A glutamate lies at the middle of the site studied here, on a helix rich in acidic side chains and flanked by exposed leucines. The target was a predicted transport protein from Streptomyces, possibly a single domain of it, and the binder was a nanobody.

Target: MRLRHRSRSSESAEHLKELYADLDELLLSHRDVLKEPQLHYVAYRRIMNVATVRVQPRNRLLVVNLRLDPETVELREGFSRDMRGLGALGIRHGVEVRIGSREDLEQAADLIQRSVEAA

Starting nanobody: DVQLVESGGGLVQPGGSLRLSCAASGRTISDSSVGWFRQAPGKAREFVVAILRGISPKDAVSLEGRFTISRDNAKNTVYLQINSLRPEDTAVYYCASTRRSGGGRVRDPDGLDYWGQGTLVTVSS

Structures and binding changes alike were computed from modelled interfaces, not measured. Numbering runs sequentially along each chain, without an antibody scheme. Each variant was compared with the baseline, the best design up to that point.

## Variant 1: G54A

Binder G54, in CDR2, only grazed target R102 and E106. With G54A, predicted affinity increased. The alanine rested against target D22, and binder I55 gained contact with target E106. The added methyl may have filled a small gap or steadied the loop. This became the baseline.

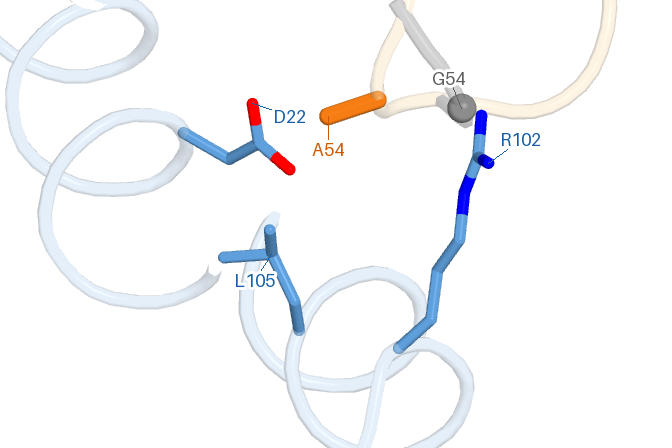
G54A near target D22, R102 and L105, with the old side chain gray, the new one orange and target residues blue. Throughout, dashed lines are the polar contacts of just the one model drawn; the description keeps to bonds found in a majority of the models.

## Variant 2: R53F + T98R + G102R

Binder R53 formed a salt bridge with target D22 but lay near the like charge of target R102. In CDR3, T98 and G102 brushed target E25 and A21, respectively. The predicted effect was positive, and all three edits were carried forward.

In a shifted pose, F53 packed against target D22, R102 and L105, while R98 paired with both D22 and E25. The binder's new R102 still only skimmed A21. Binder D31 and R100 gained contacts with target R102 and E18, respectively, although V106 lost its packing on target S29 and R107 its hydrogen bond there. Moving a positive charge away from the target's arginine and toward its acids plausibly helped, but no edit was isolated.

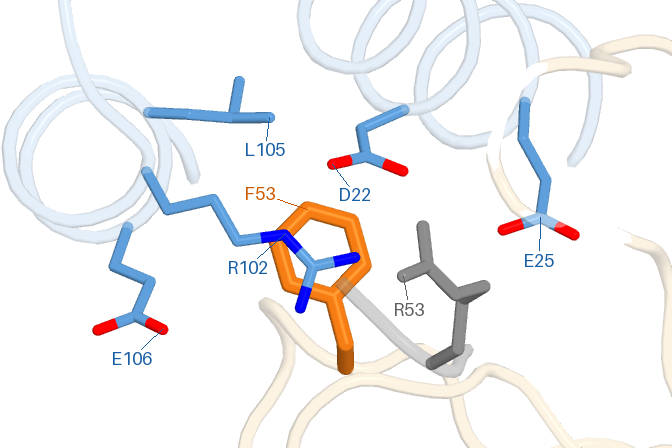
R53F with target D22, E25, R102, L105 and E106.

## Variant 3: G104Y

The backbone of binder G104 hydrogen-bonded to target D24. G104Y decreased predicted affinity sharply. The variant could not be placed reliably, perhaps because the loop ran too close to the helix to admit a ring.

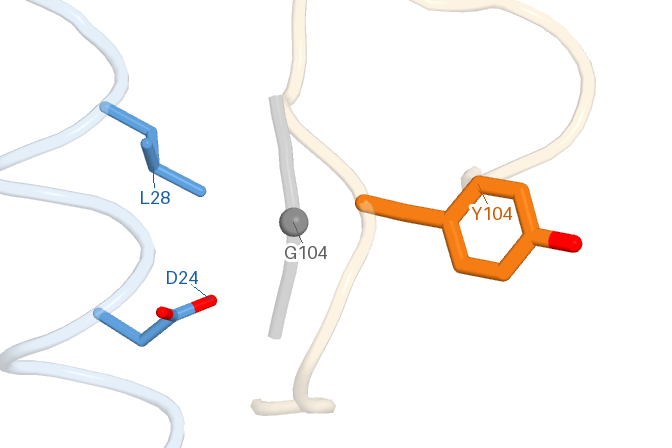
G104Y overlaid on the baseline pose, beside target D24 and L28.

## Variant 4: R100I

Binder R100 lay along target E18 and formed a salt bridge with it, despite being near target R102. The predicted effect of R100I was strongly negative. No dependable binding mode emerged; isoleucine presumably lacked the reach and charge to engage the glutamate.

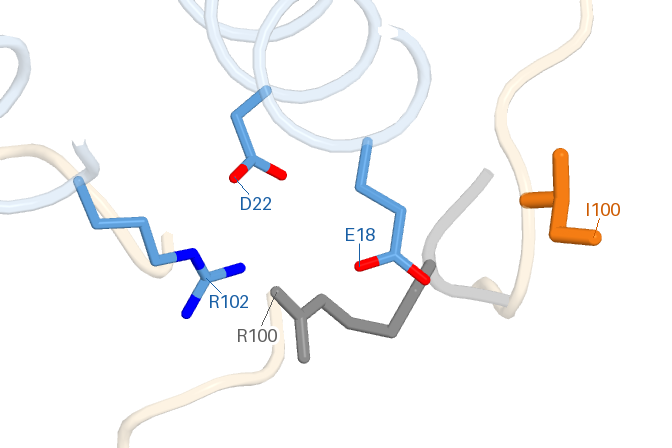
R100I overlaid on the baseline pose, with target E18, D22 and R102.

## Variant 5: S33Y

In CDR1, binder S33 hydrogen-bonded to target E25. S33Y brought a large decrease in predicted affinity and left the binder's placement uncertain. Tyrosine also carries a hydroxyl, but probably held it too far out for this close contact.

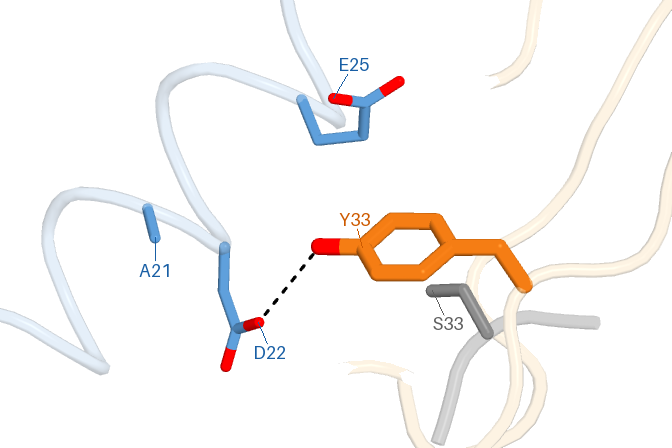
S33Y with target A21, D22 and E25.

## Variant 6: S30T + L52N + R98S

Binder S30 had no lasting target contact, L52 lay against target E25 and L26, and R98 bridged D22 and E25. Predicted affinity decreased steeply, and no trustworthy complex resulted. Giving up both a hydrophobic contact and a charged anchor was the likely cause, though their shares could not be separated.

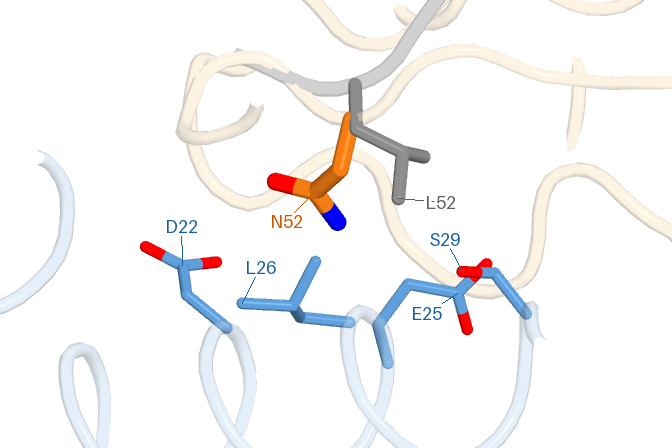
L52N with target D22, E25, L26 and S29.

## Variant 7: G103I + G104R + R105Q

Binder G103 lightly touched target A21 and D24, G104 bonded to D24, and R105 lay against L28 while hydrogen-bonding to the V33 backbone. Together the edits had a strongly negative predicted effect. With the pose unresolved, one could only infer that replacing two glycines crowded the loop, or that glutamine could not match the arginine's reach.

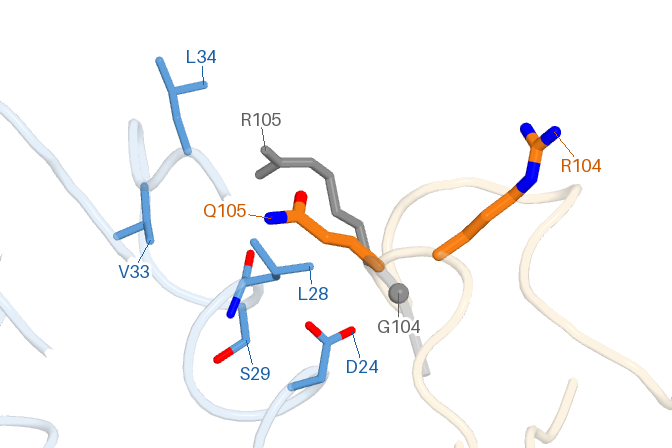
R105Q and G104R overlaid on the baseline pose, with target D24, L28, S29, V33 and L34.

## Variant 8: R100W + R102V + R105Y

These binder arginines engaged target E18, grazed A21, and contacted L28 and V33, respectively. Replacing them greatly decreased predicted affinity, and no credible arrangement was found. Removing three positive charges opposite an acidic helix was a plausible cause, though the bulky rings may also have interfered.

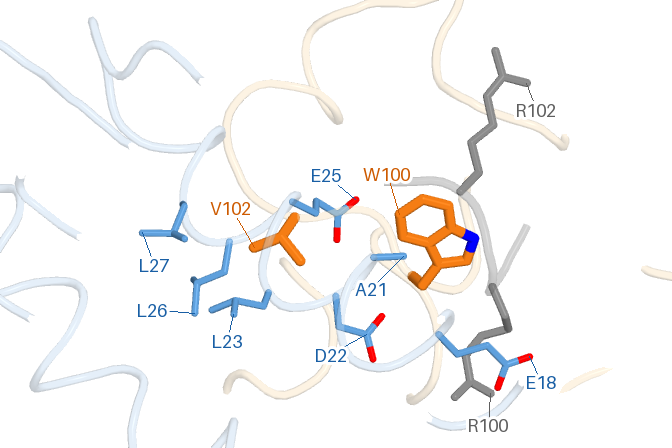
R100W and R102V overlaid on the baseline pose, with target residues including E18, A21, D22 and E25.

## Variant 9: L52I

Binder L52 rested on target E25 and L26. The predicted effect of L52I was markedly negative. Isoleucine touched L26 and S29 instead, and binder R98 lost its salt bridge to target D22. Shape seemed to matter beyond hydrophobicity: branching nearer the backbone may have disturbed the fit around E25.

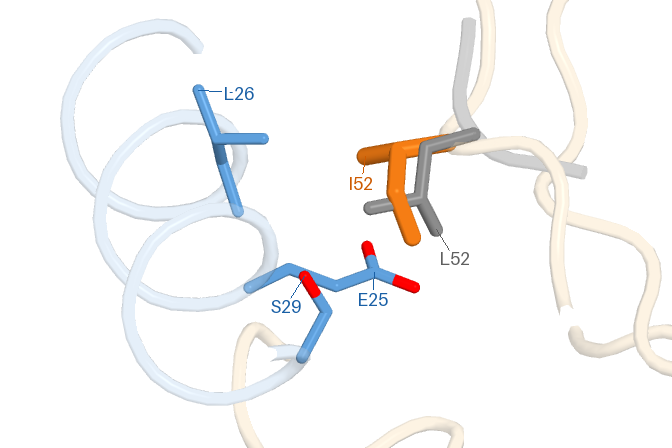
L52I with target E25, L26 and S29.

## Variant 10: V106W

In the baseline, binder V106 leaned on target E25. Predicted affinity decreased substantially with V106W. Tryptophan kept that contact and added a hydrogen bond to E25, but binder R98 lost both its packing there and its salt bridge to target D22. The ring apparently displaced a more valuable partner.

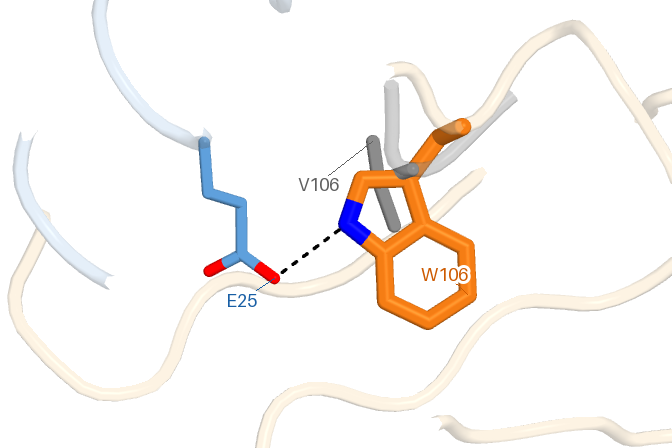
V106W beside target E25.

## Variant 11: D59G

Binder D59, in CDR2, made no persistent contact with the target. D59G decreased predicted affinity. Glycine made none either, but the pose moved: binder D31 lost its bonds to target R102 and F53 left D22, while V106 and R107 regained contacts with S29. Local contacts did not explain this; a looser loop was one possibility.

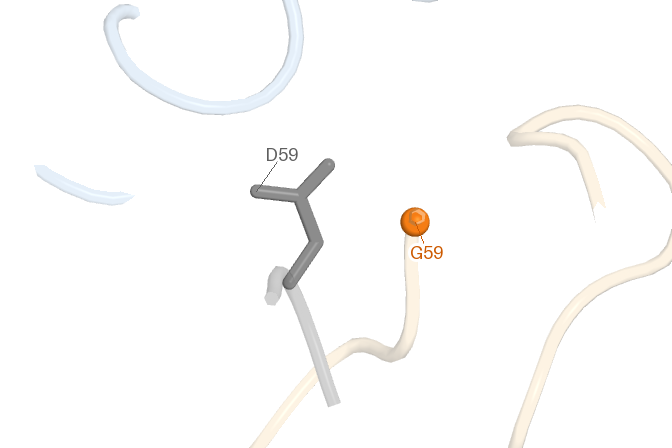
D59G, with the old binder overlaid on the new pose and no target residue close enough to draw.

## Variant 12: D31E + L52F + R100Q

Binder D31 held target R102 through a salt bridge and a backbone hydrogen bond, L52 contacted E25 and L26, and R100 paired with E18. The predicted effect was negative. E31 kept only the backbone bond, F52 exchanged L26 for S29, and Q100 hardly reached E18. A new bond from binder R105 to the target H30 backbone seemed insufficient to offset these combined losses.

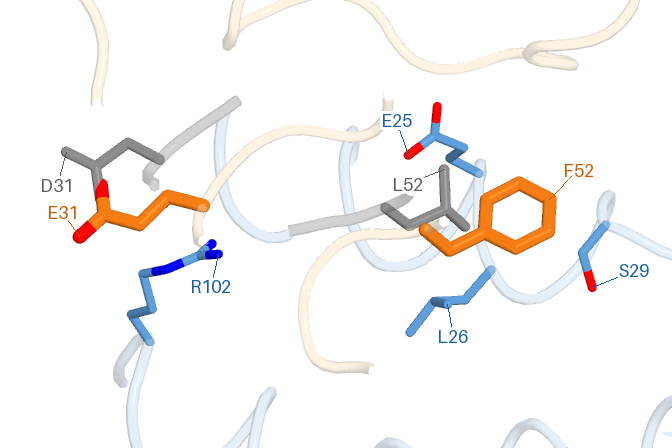
L52F and D31E with target E25, L26, S29 and R102.

## Variant 13: G104A

Binder G104 met target D24 through its backbone. G104A produced a large decrease in predicted affinity. Alanine had no stable target contact, and the pose shifted, separating binder D31 from target R102 and F53 from L105. Since even a methyl was costly, this position probably required glycine's compactness or backbone freedom.

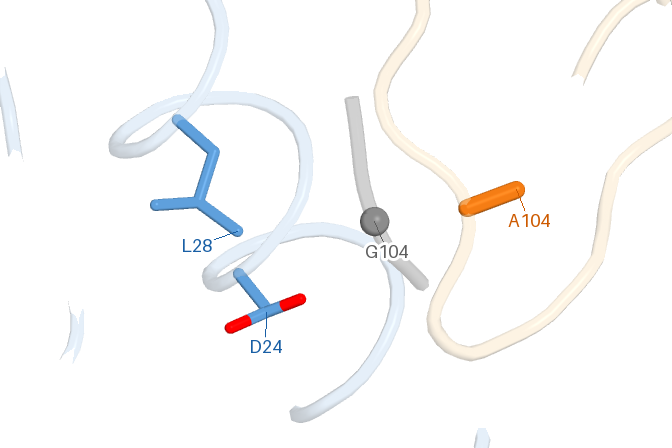
G104A with target D24 and L28.

## Variant 14: S32D + S33H + R100E

Binder S32 had no consistent target partner, S33 bonded to target E25, and R100 paired with E18. The predicted effect was severely negative, with no convincing pose. Two added acids were likely repelled by the acidic helix, and histidine may have crowded E25.

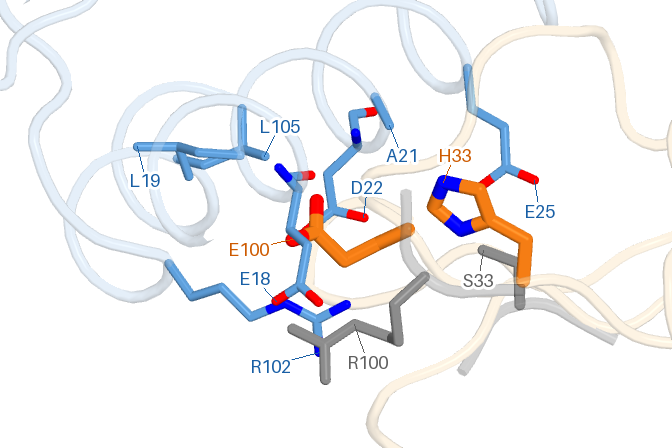
R100E and S33H overlaid on the baseline pose, with target residues including E18, D22, E25 and R102.

## Variant 15: R98Y

Binder R98 formed salt bridges with target D22 and E25. Predicted affinity decreased heavily with R98Y. Tyrosine offered only a hydrogen bond to E25, and in the altered pose binder D31 and F53 lost target R102 and L105, respectively. A neutral hydroxyl apparently could not replace a charge shared between two acids.

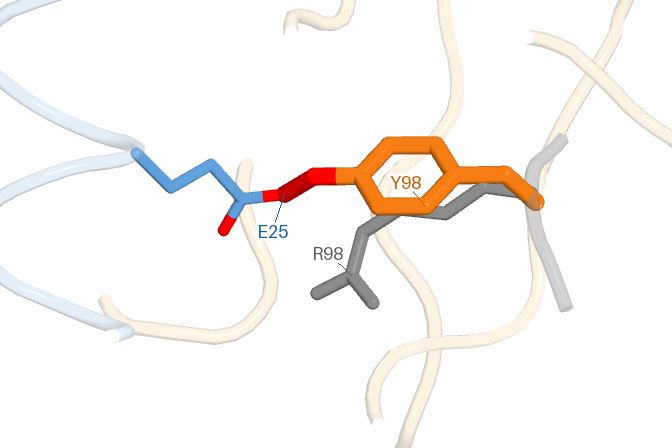
R98Y beside target E25, with the old binder overlaid on the new pose.

## Variant 16: I55G

Binder I55 sat against target L26 in the baseline. I55G increased predicted affinity and was retained. Glycine only brushed target L26 and A109; binder K58 gained contact with target S29, while D31 lost its salt bridge to target R102. These contacts did not readily explain the gain, although a more flexible CDR2 may have settled better.

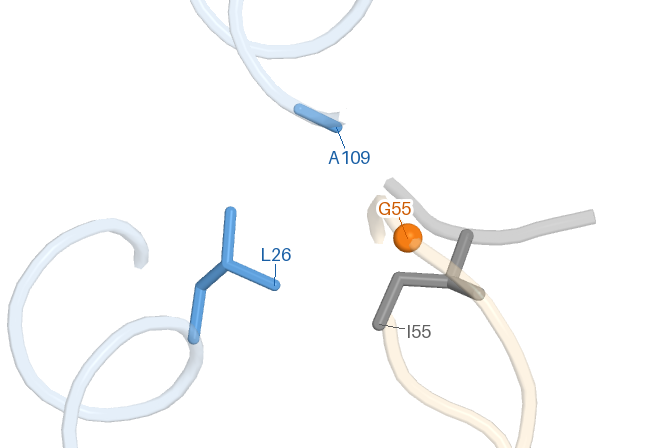
I55G with target L26 and A109.

## What the predictions favored

The best design, variant 16, combined R53F + G54A + I55G + T98R + G102R. Its predicted affinity was far above that of the start, with moderate confidence in the modelled interface.

Final nanobody: DVQLVESGGGLVQPGGSLRLSCAASGRTISDSSVGWFRQAPGKAREFVVAILFAGSPKDAVSLEGRFTISRDNAKNTVYLQINSLRPEDTAVYYCASRRRSRGGRVRDPDGLDYWGQGTLVTVSS

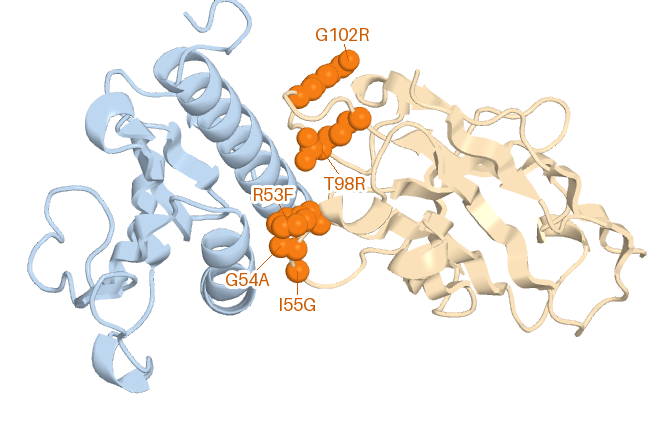
The final complex, with the target pale blue, the binder pale orange and side chains differing from the start as orange spheres.

The predictions favored positive charge facing the acidic helix, with binder R98 spanning target D22 and E25, and R100 meeting E18. Around target E25 they favored a close fit from the small hydroxyl of binder S33, leucine at 52 and a modest side chain at 106. Binder G104 allowed a backbone bond to target D24, and the long side chain of R105 reached L28 and V33, though it was never edited alone.

Opposite target R102, L105 and E106, the favored CDR2 carried phenylalanine at 53, which was introduced only in combination, followed by alanine at 54 and glycine at 55. The predictions argued against removing the arginines at binder positions 98 and 100, adding acids opposite the helix, crowding target E25 with rings, replacing binder D59 with glycine, or putting a side chain at binder position 104.